Q: The target is a 4'-phosphopantetheinyl transferase domain-containing protein from Microbacteriaceae: MRTGDLLLRRGAAVDGRAMLRTLVAELAAVAPEDVRIVARCPDCGGEHGRPVVMAPDAATEVRVSLAHSGDITVAAALVGGSVGVDAEQRTPGESTAMTDAGDSAPAPHTADELRQWTRIEAVLKADGRGLRVDPATVVFEQTDDLLLAAVPGDPRRYLVRDAHLGDDLFVTVALER

The starting minibinder has 78 residues: RPKSPEEILVELFLEASRRIFKTSDNVRGFAHYLLKRTERQMGDRELRDELLEALRRATTPEEIIRALEDFYREHFGR

Computed backbone of the complex, before any changes:
């Protein structure tokens, strides 16, 4: 799926970085084997941090985001601004199937709740501050056909779009405007 | 001795939970956020699965914080 300077791709690949390298190569017109991406977490040093394109120089302006839900991976790449993507697998119709233990067990999320969560998480990924931001502080404003988002302490504004990558999945992308 | 990535993550969860629940009552939303972060960032699979189970049971701010405190004490001590 392509929308201007944005590419989105769904896969079942275990290596989301390979998916990101392919998208970056396509956007920057470089060979995929030349694309280097690092994802070091600034808090713990592990390899689960925000992915950043480090090489080649022609591709370092491309911003990327990766989302996992179960064994599904969604990759996003954008030229010229921060990007965040989130994906949640739909739970088909399960809000009507109640158990006798309903009072003591957490209820599954509704479709509306899951869609709202993919929006919040996509924005927070584009913001990049992680757990330092309270998700409840993300503010959305609908203006005609545009959904815009803001987060306290981030001067950027995000365009938020739902993406269709299958009937089994909610996908949201947040794009620095 | 140096803290493991898992210990650091749980400390971050505790700090964030205590800060956020001072002003927010969005328990389900924040719990979901913690579950997503645990799934992605807890490298030790046994620790990950145990923490996921504990957080899924928590339905109040106090229960979330208690689950994190109990997990921290049990696995990282002191």
């Amino acid at each position: 799926m392509r929308t201007g300077d944005l590419l989105l791709r769904r896969g079942a690949a275990v290596d989301g970085r390979a998916m990101l390298r392919t998208l970056v190569a396509e956007l920057a017109a470089v060979a995929p084997e030349d694309v280097r991406i690092v994802a070091r977490c600034p808090d713990c040093g592990g390899e689960h941090g925000r992915p950043v394109v480090m090489a080649p120089d022609a591709a370092t302006e491309v911003r990327v985001s990766l989302a996992h839900s179960g064994d599904i991976t969604v990759a996003a790449a954008l030229v010229g601004g921060s990007v965040g993507v989130d994906a949640e697998q739909r739970t088909p119709g399960e809000s009507t199937a109640m158990t006798d233990a309903g009072d003591s067990a957490p209820a599954p999320h509704t479709a509306d709740e899951l869609r709202q969560w993919t929006r919040i998480e996509a924005v927070l990924k584009a913001d990049g501050r992680g757990l330092r931001v309270d998700p409840a502080t993300v503010v959305f404003e609908q203006t005609d056909d545009l959904l815009l988002a803001a987060v306290p302490g981030d001067p950027r504004r995000y365009l938020v779009r739902d993406a269709h990558l299958g009937d089994d999945l909610f996908v949201t992308v947040a794009l620095e405007r | 001795r140096p803290k493991s990535p898992e210990e650091i993550l749980v400390e971050l969860f505790l700090e964030a939970s205590r800060r956020i629940f001072k002003t927010s009552d969005n328990v389900r939303g924040f719990a979901h956020y913690l579950l997503k972060r645990t799934e992605r960032q807890m490298g030790d699979r046994e620790l990950r699965d145990e923490l996921l189970e504990a957080l899924r049971r928590a339905t109040t701010p106090e229960e979330i914080i208690r689950a994190l405190e109990d997990f921290y004490r049990e696995h990282f001590g002191r």

Where do they meet?

A: Binder helix 1 runs past target loop residues D43, C44, L131 and D134. Helix 2 meets the target's acidic D86, E88, E113 and E121 and its hydrophobic W117, L124 and P135. All structures and effects on binding here are computed predictions, not measurements.

Q: Binder R37, in helix 2, rests against target L131. What does R37Q do?

A: It scores level with the start, which remains the current lead. Glutamine only grazes target E121, suggesting that arginine's packing adds little.

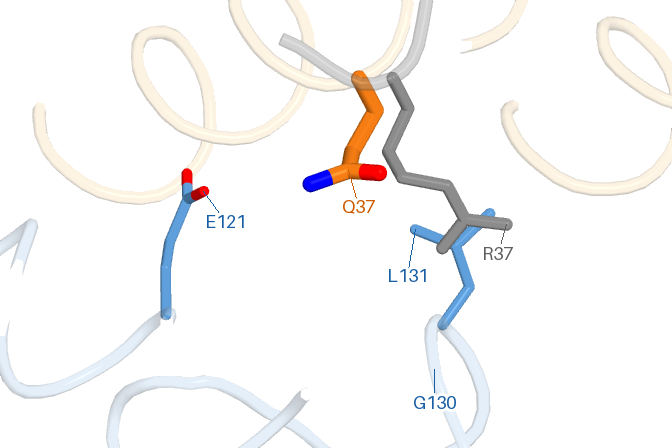
R37Q beside target E121, G130 and L131, with the old side chain gray, the new one orange and target residues blue. Only one of the repeated predictions is pictured each time, with dashes for its possible hydrogen bonds; a bond that most other predictions lack is treated as absent in the text.

Q: What about L12Y, where the helix 1 leucine lies against target D43?

A: The calculation disfavors it. The model cannot place this mutant reliably, so crowding by the larger ring is only a guess.

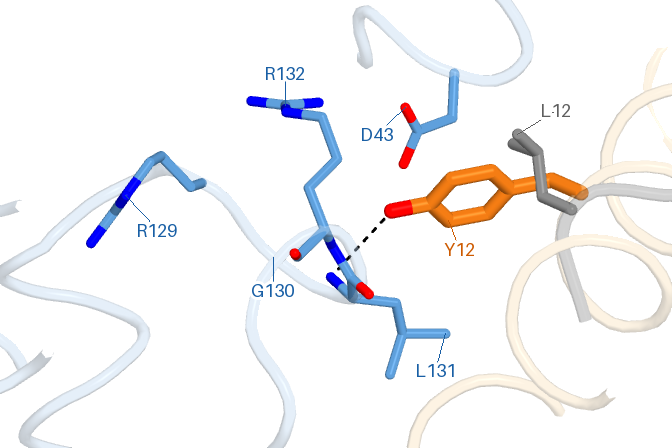
L12Y with target D43, R129 and L131.

Q: R37Q+R40E changes two helix 2 arginines, one against target L131, the other skimming target L66, A67 and H68. How does it fare?

A: It scores above the start and becomes the current lead. E40 hydrogen-bonds to the target's H68 backbone and forms a salt bridge with K125, though close to acidic D86 and E121. Since R37Q alone is neutral, R40E probably drives the gain, perhaps partly by removing a long, positive side chain near that lysine.

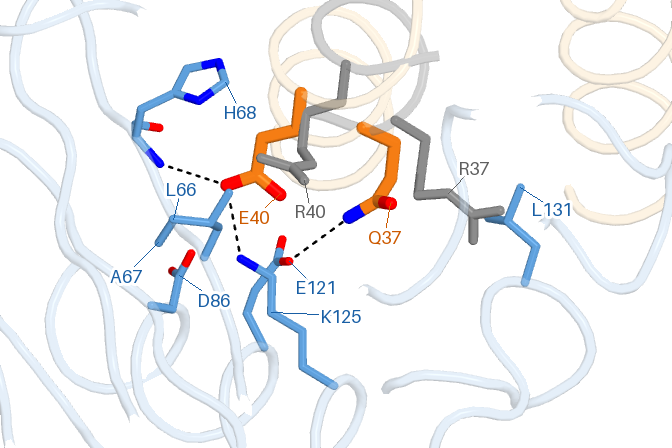
R37Q+R40E with target H68, D86, E121, K125 and L131.

Q: In helix 3, E53 has no stable target contact and R56 brushes target P106. What of E53G+R56W?

A: It ties with the current lead and is not kept. Tryptophan lies on target A105 and P106, but the added contact brings the pair no net benefit.

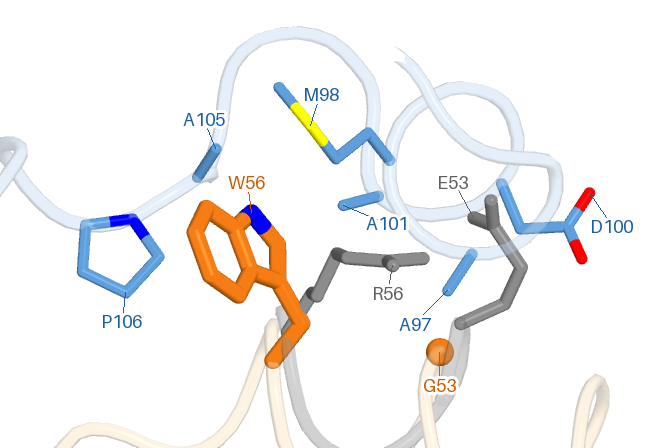
E53G+R56W with target M98, A105 and P106.

Q: Back at binder L12, against target D43, what does L12N do?

A: The prediction is about the same, so leucine stays. Asparagine lightly touches target C41, D43 and L131. Given the tyrosine result, size may matter more here than hydrophobicity.

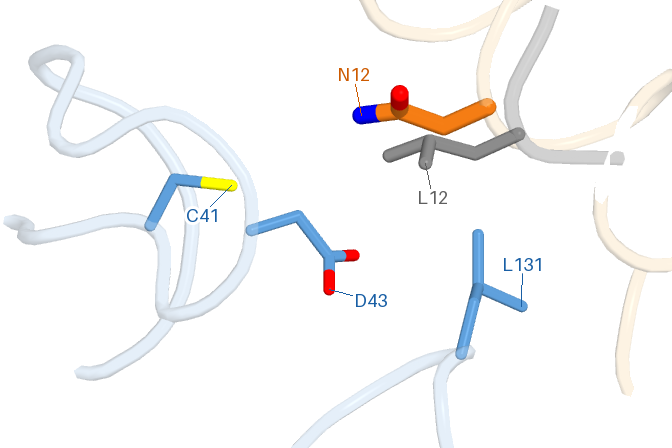
L12N with target C41, D43 and L131.

Q: And A58W, at a binder loop residue just reaching target P106?

A: The calculation has no preference, and alanine stays. Tryptophan finds no lasting partner, probably because it lies outside the interface.

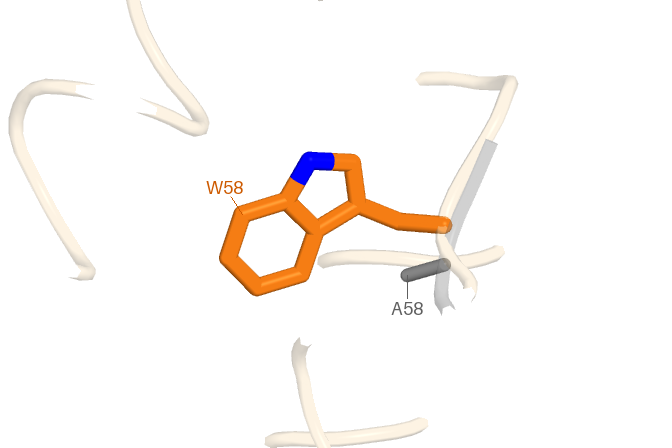
A58W, with no target residue near enough to show.

Q: G29S+L35F alters helix 2, where G29 grazes target H109 and W117 and L35 has no consistent target contact. What happens?

A: This mutant is less likely to bind, by the model, and has no dependable placement. Serine might crowd a close approach, or phenylalanine might disturb the binder's fold; their effects cannot be separated.

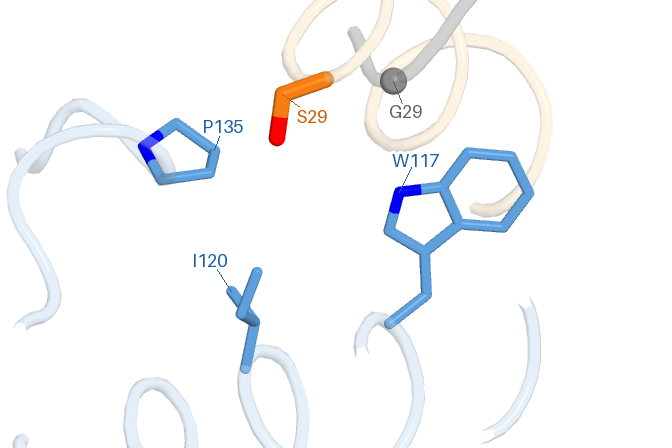
G29S with target W117, I120 and P135.

Q: Binder K36, in helix 2, forms salt bridges with the target's D86 and E88, hydrogen-bonds to its A87 backbone and touches its E121. What about K36Y?

A: It scores far below the current lead, with no trustworthy bound arrangement. The acidic cluster probably needs a positive charge, which bulky, neutral tyrosine cannot supply.

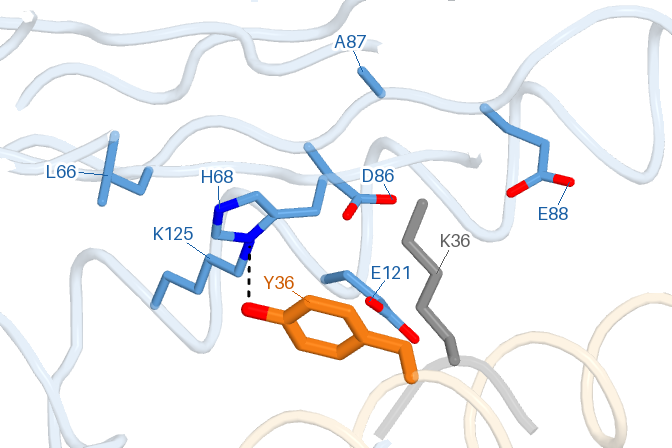
K36Y with target D86, A87, E88 and E121.

Q: Y33, on the same helix, nestles among target W117, E121, L124, L131 and P135. How does Y33F compare?

A: About equally, so tyrosine stays. Phenylalanine meets the same residues, suggesting the hydroxyl is dispensable.

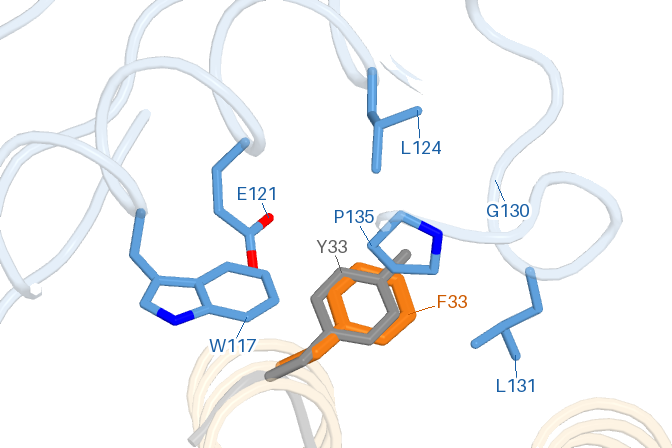
Y33F with target W117, E121, L124, L131 and P135.

Q: What does R56Y do, where the helix 3 arginine skims target P106?

A: It scores level and is set aside. The ring settles against that proline, but packing at this edge again seems to count for little.

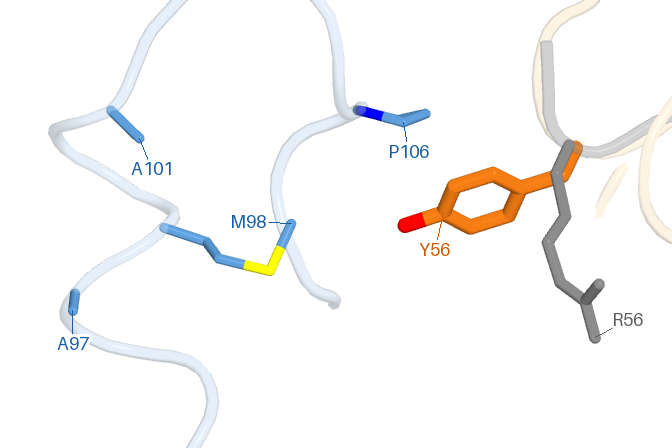
R56Y with target M98, A101 and P106.

Q: Binder E40 engages the target's K125 and H68 backbone. What about E40F?

A: It is disfavored by the calculation. Phenylalanine leans on target H68 but loses both polar interactions, and its rigid ring may fit poorly in these charged surroundings.

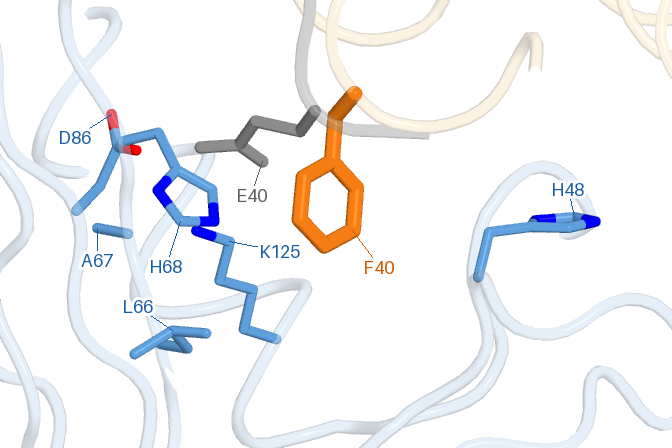
E40F with target H68, D86 and K125.

Q: F13, in helix 1, presses on target L131. How does F13M do?

A: The calculation favors it, and it joins the current lead. Methionine only brushes target L131, while binder Q37 now packs there and binder R28 meets target A107. A flexible side chain may let neighbors settle, but other contacts are lost, so the reason is unclear.

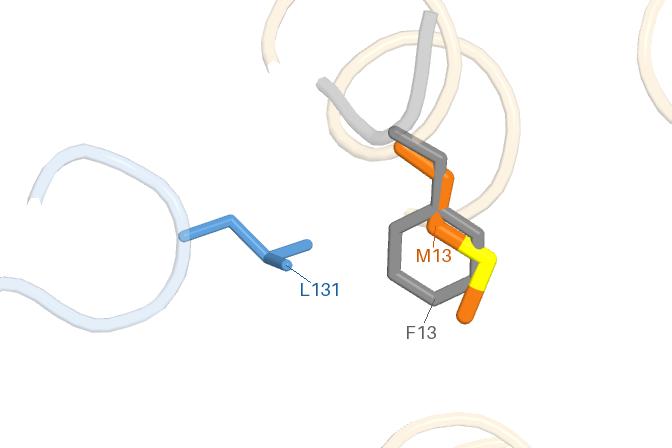
F13M with target L131.

Q: Further along helix 1, I20 sits against target D134. And I20F?

A: It scores far above the current lead and is carried forward. Phenylalanine reaches target A136, while binder I8 gains contact with target D43 and binder L12 with target L131. Although some contacts elsewhere disappear, the larger side chain may seat the whole helix better.

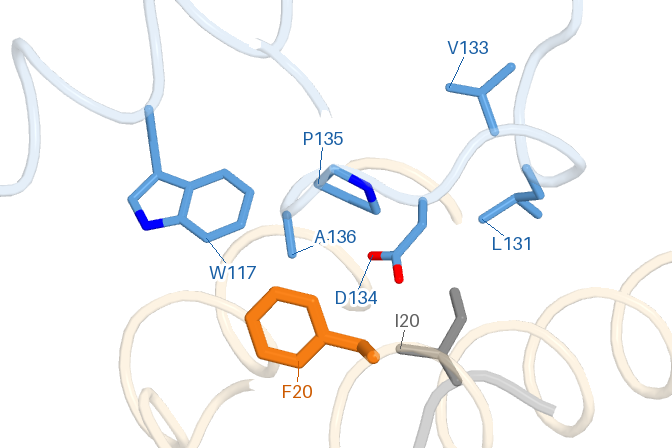
I20F with target W117, D134, P135 and A136.

Q: Binder E40 now pairs with target K125 and remains near target D86. What does E40L do?

A: It makes no clear difference, so glutamate stays. Leucine rests on target H48. The salt bridge thus seems replaceable in this background, and avoiding something as large as arginine or phenylalanine may matter more.

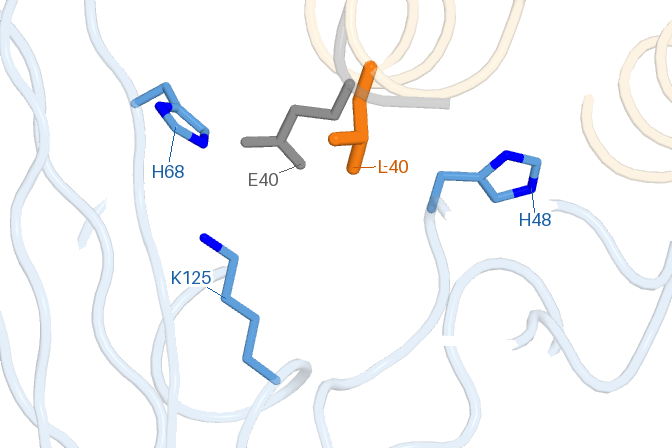
E40L with target H48, H68 and K125.

Q: R19, in helix 1, hydrogen-bonds to the target's L131 backbone and lies along its D134. What of R19M?

A: It is about as likely to bind, by the model, and is not adopted. Methionine keeps the contact with target D134, so a long side chain may suffice without the hydrogen bond.

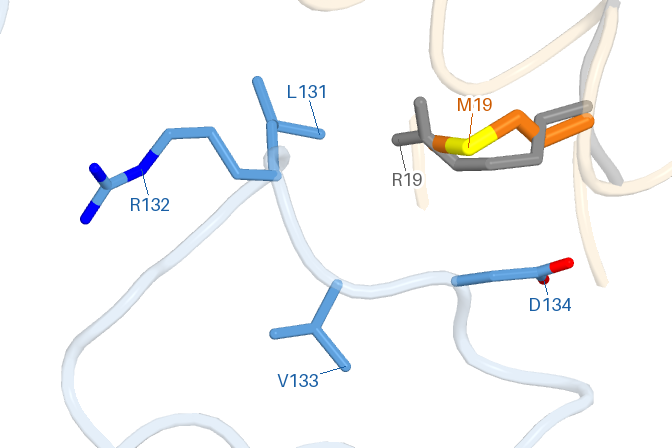
R19M with target L131, R132 and D134.

Q: R28, in helix 2, hydrogen-bonds to the target's P108 backbone and H109, and pairs with its E113. How about R28K?

A: The two score alike, and arginine stays. Lysine loses the hydrogen bond to target H109 but still touches it and keeps the other interactions, suggesting that charge and reach are what count.

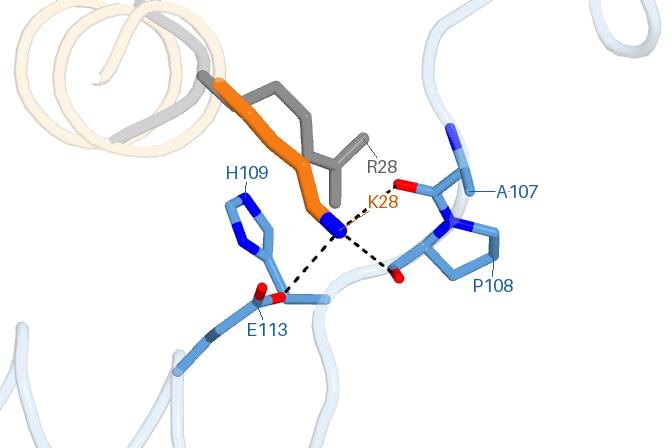
R28K with target P108, H109 and E113.

Q: Binder Y33 sits among target W117, E121, L124, L131 and P135. What happens with Y33S?

A: It is far less likely to bind, by the model. Serine hydrogen-bonds to target E121, but the ring's packing is gone, the binder shifts and helix 1 loses several contacts. With phenylalanine tolerated, the ring looks like an anchor.

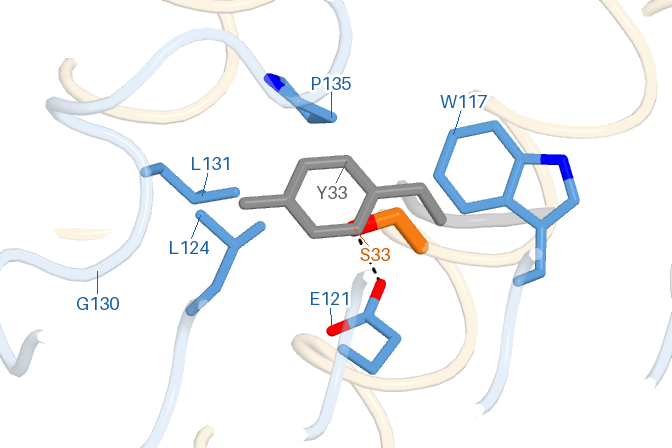
Y33S with target W117, E121, L124, L131 and P135.

Q: Which design comes out best overall?

A: The one with F13M+I20F+R37Q+R40E, which scores far above the start and has a confidently predicted interface: RPKSPEEILVELMLEASRRFFKTSDNVRGFAHYLLKQTEEQMGDRELRDELLEALRRATTPEEIIRALEDFYREHFGR

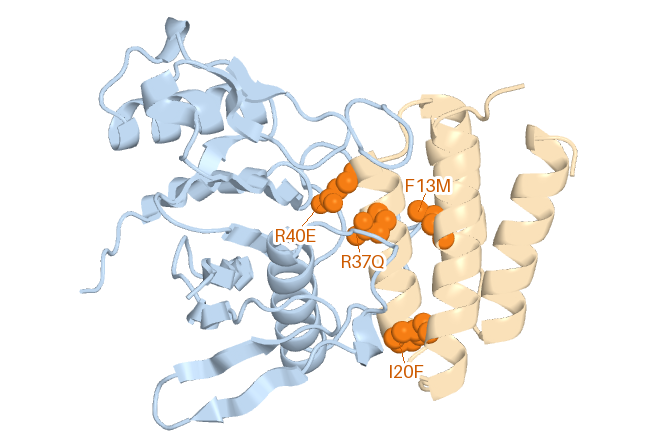
The whole final complex, with the target pale blue, the binder pale orange and the side chains of F13M+I20F+R37Q+R40E as orange spheres.

Q: So what does this target want from a binder?

A: On helix 2, the predictions favor lysine at 36 for the target's acidic D86, E88 and E121, and an aromatic ring at 33 for its hydrophobic patch. Either arginine or lysine serves at 28, opposite target E113, and glutamate or leucine at 40. On helix 1, they favor phenylalanine at 20, against target A136, and methionine at 13.

They disfavor tyrosine at binder positions 12 or 36, serine at 33, phenylalanine and probably arginine at 40, and the pair G29S+L35F. Aromatic rings at the peripheral positions 56 and 58 offer no predicted gain.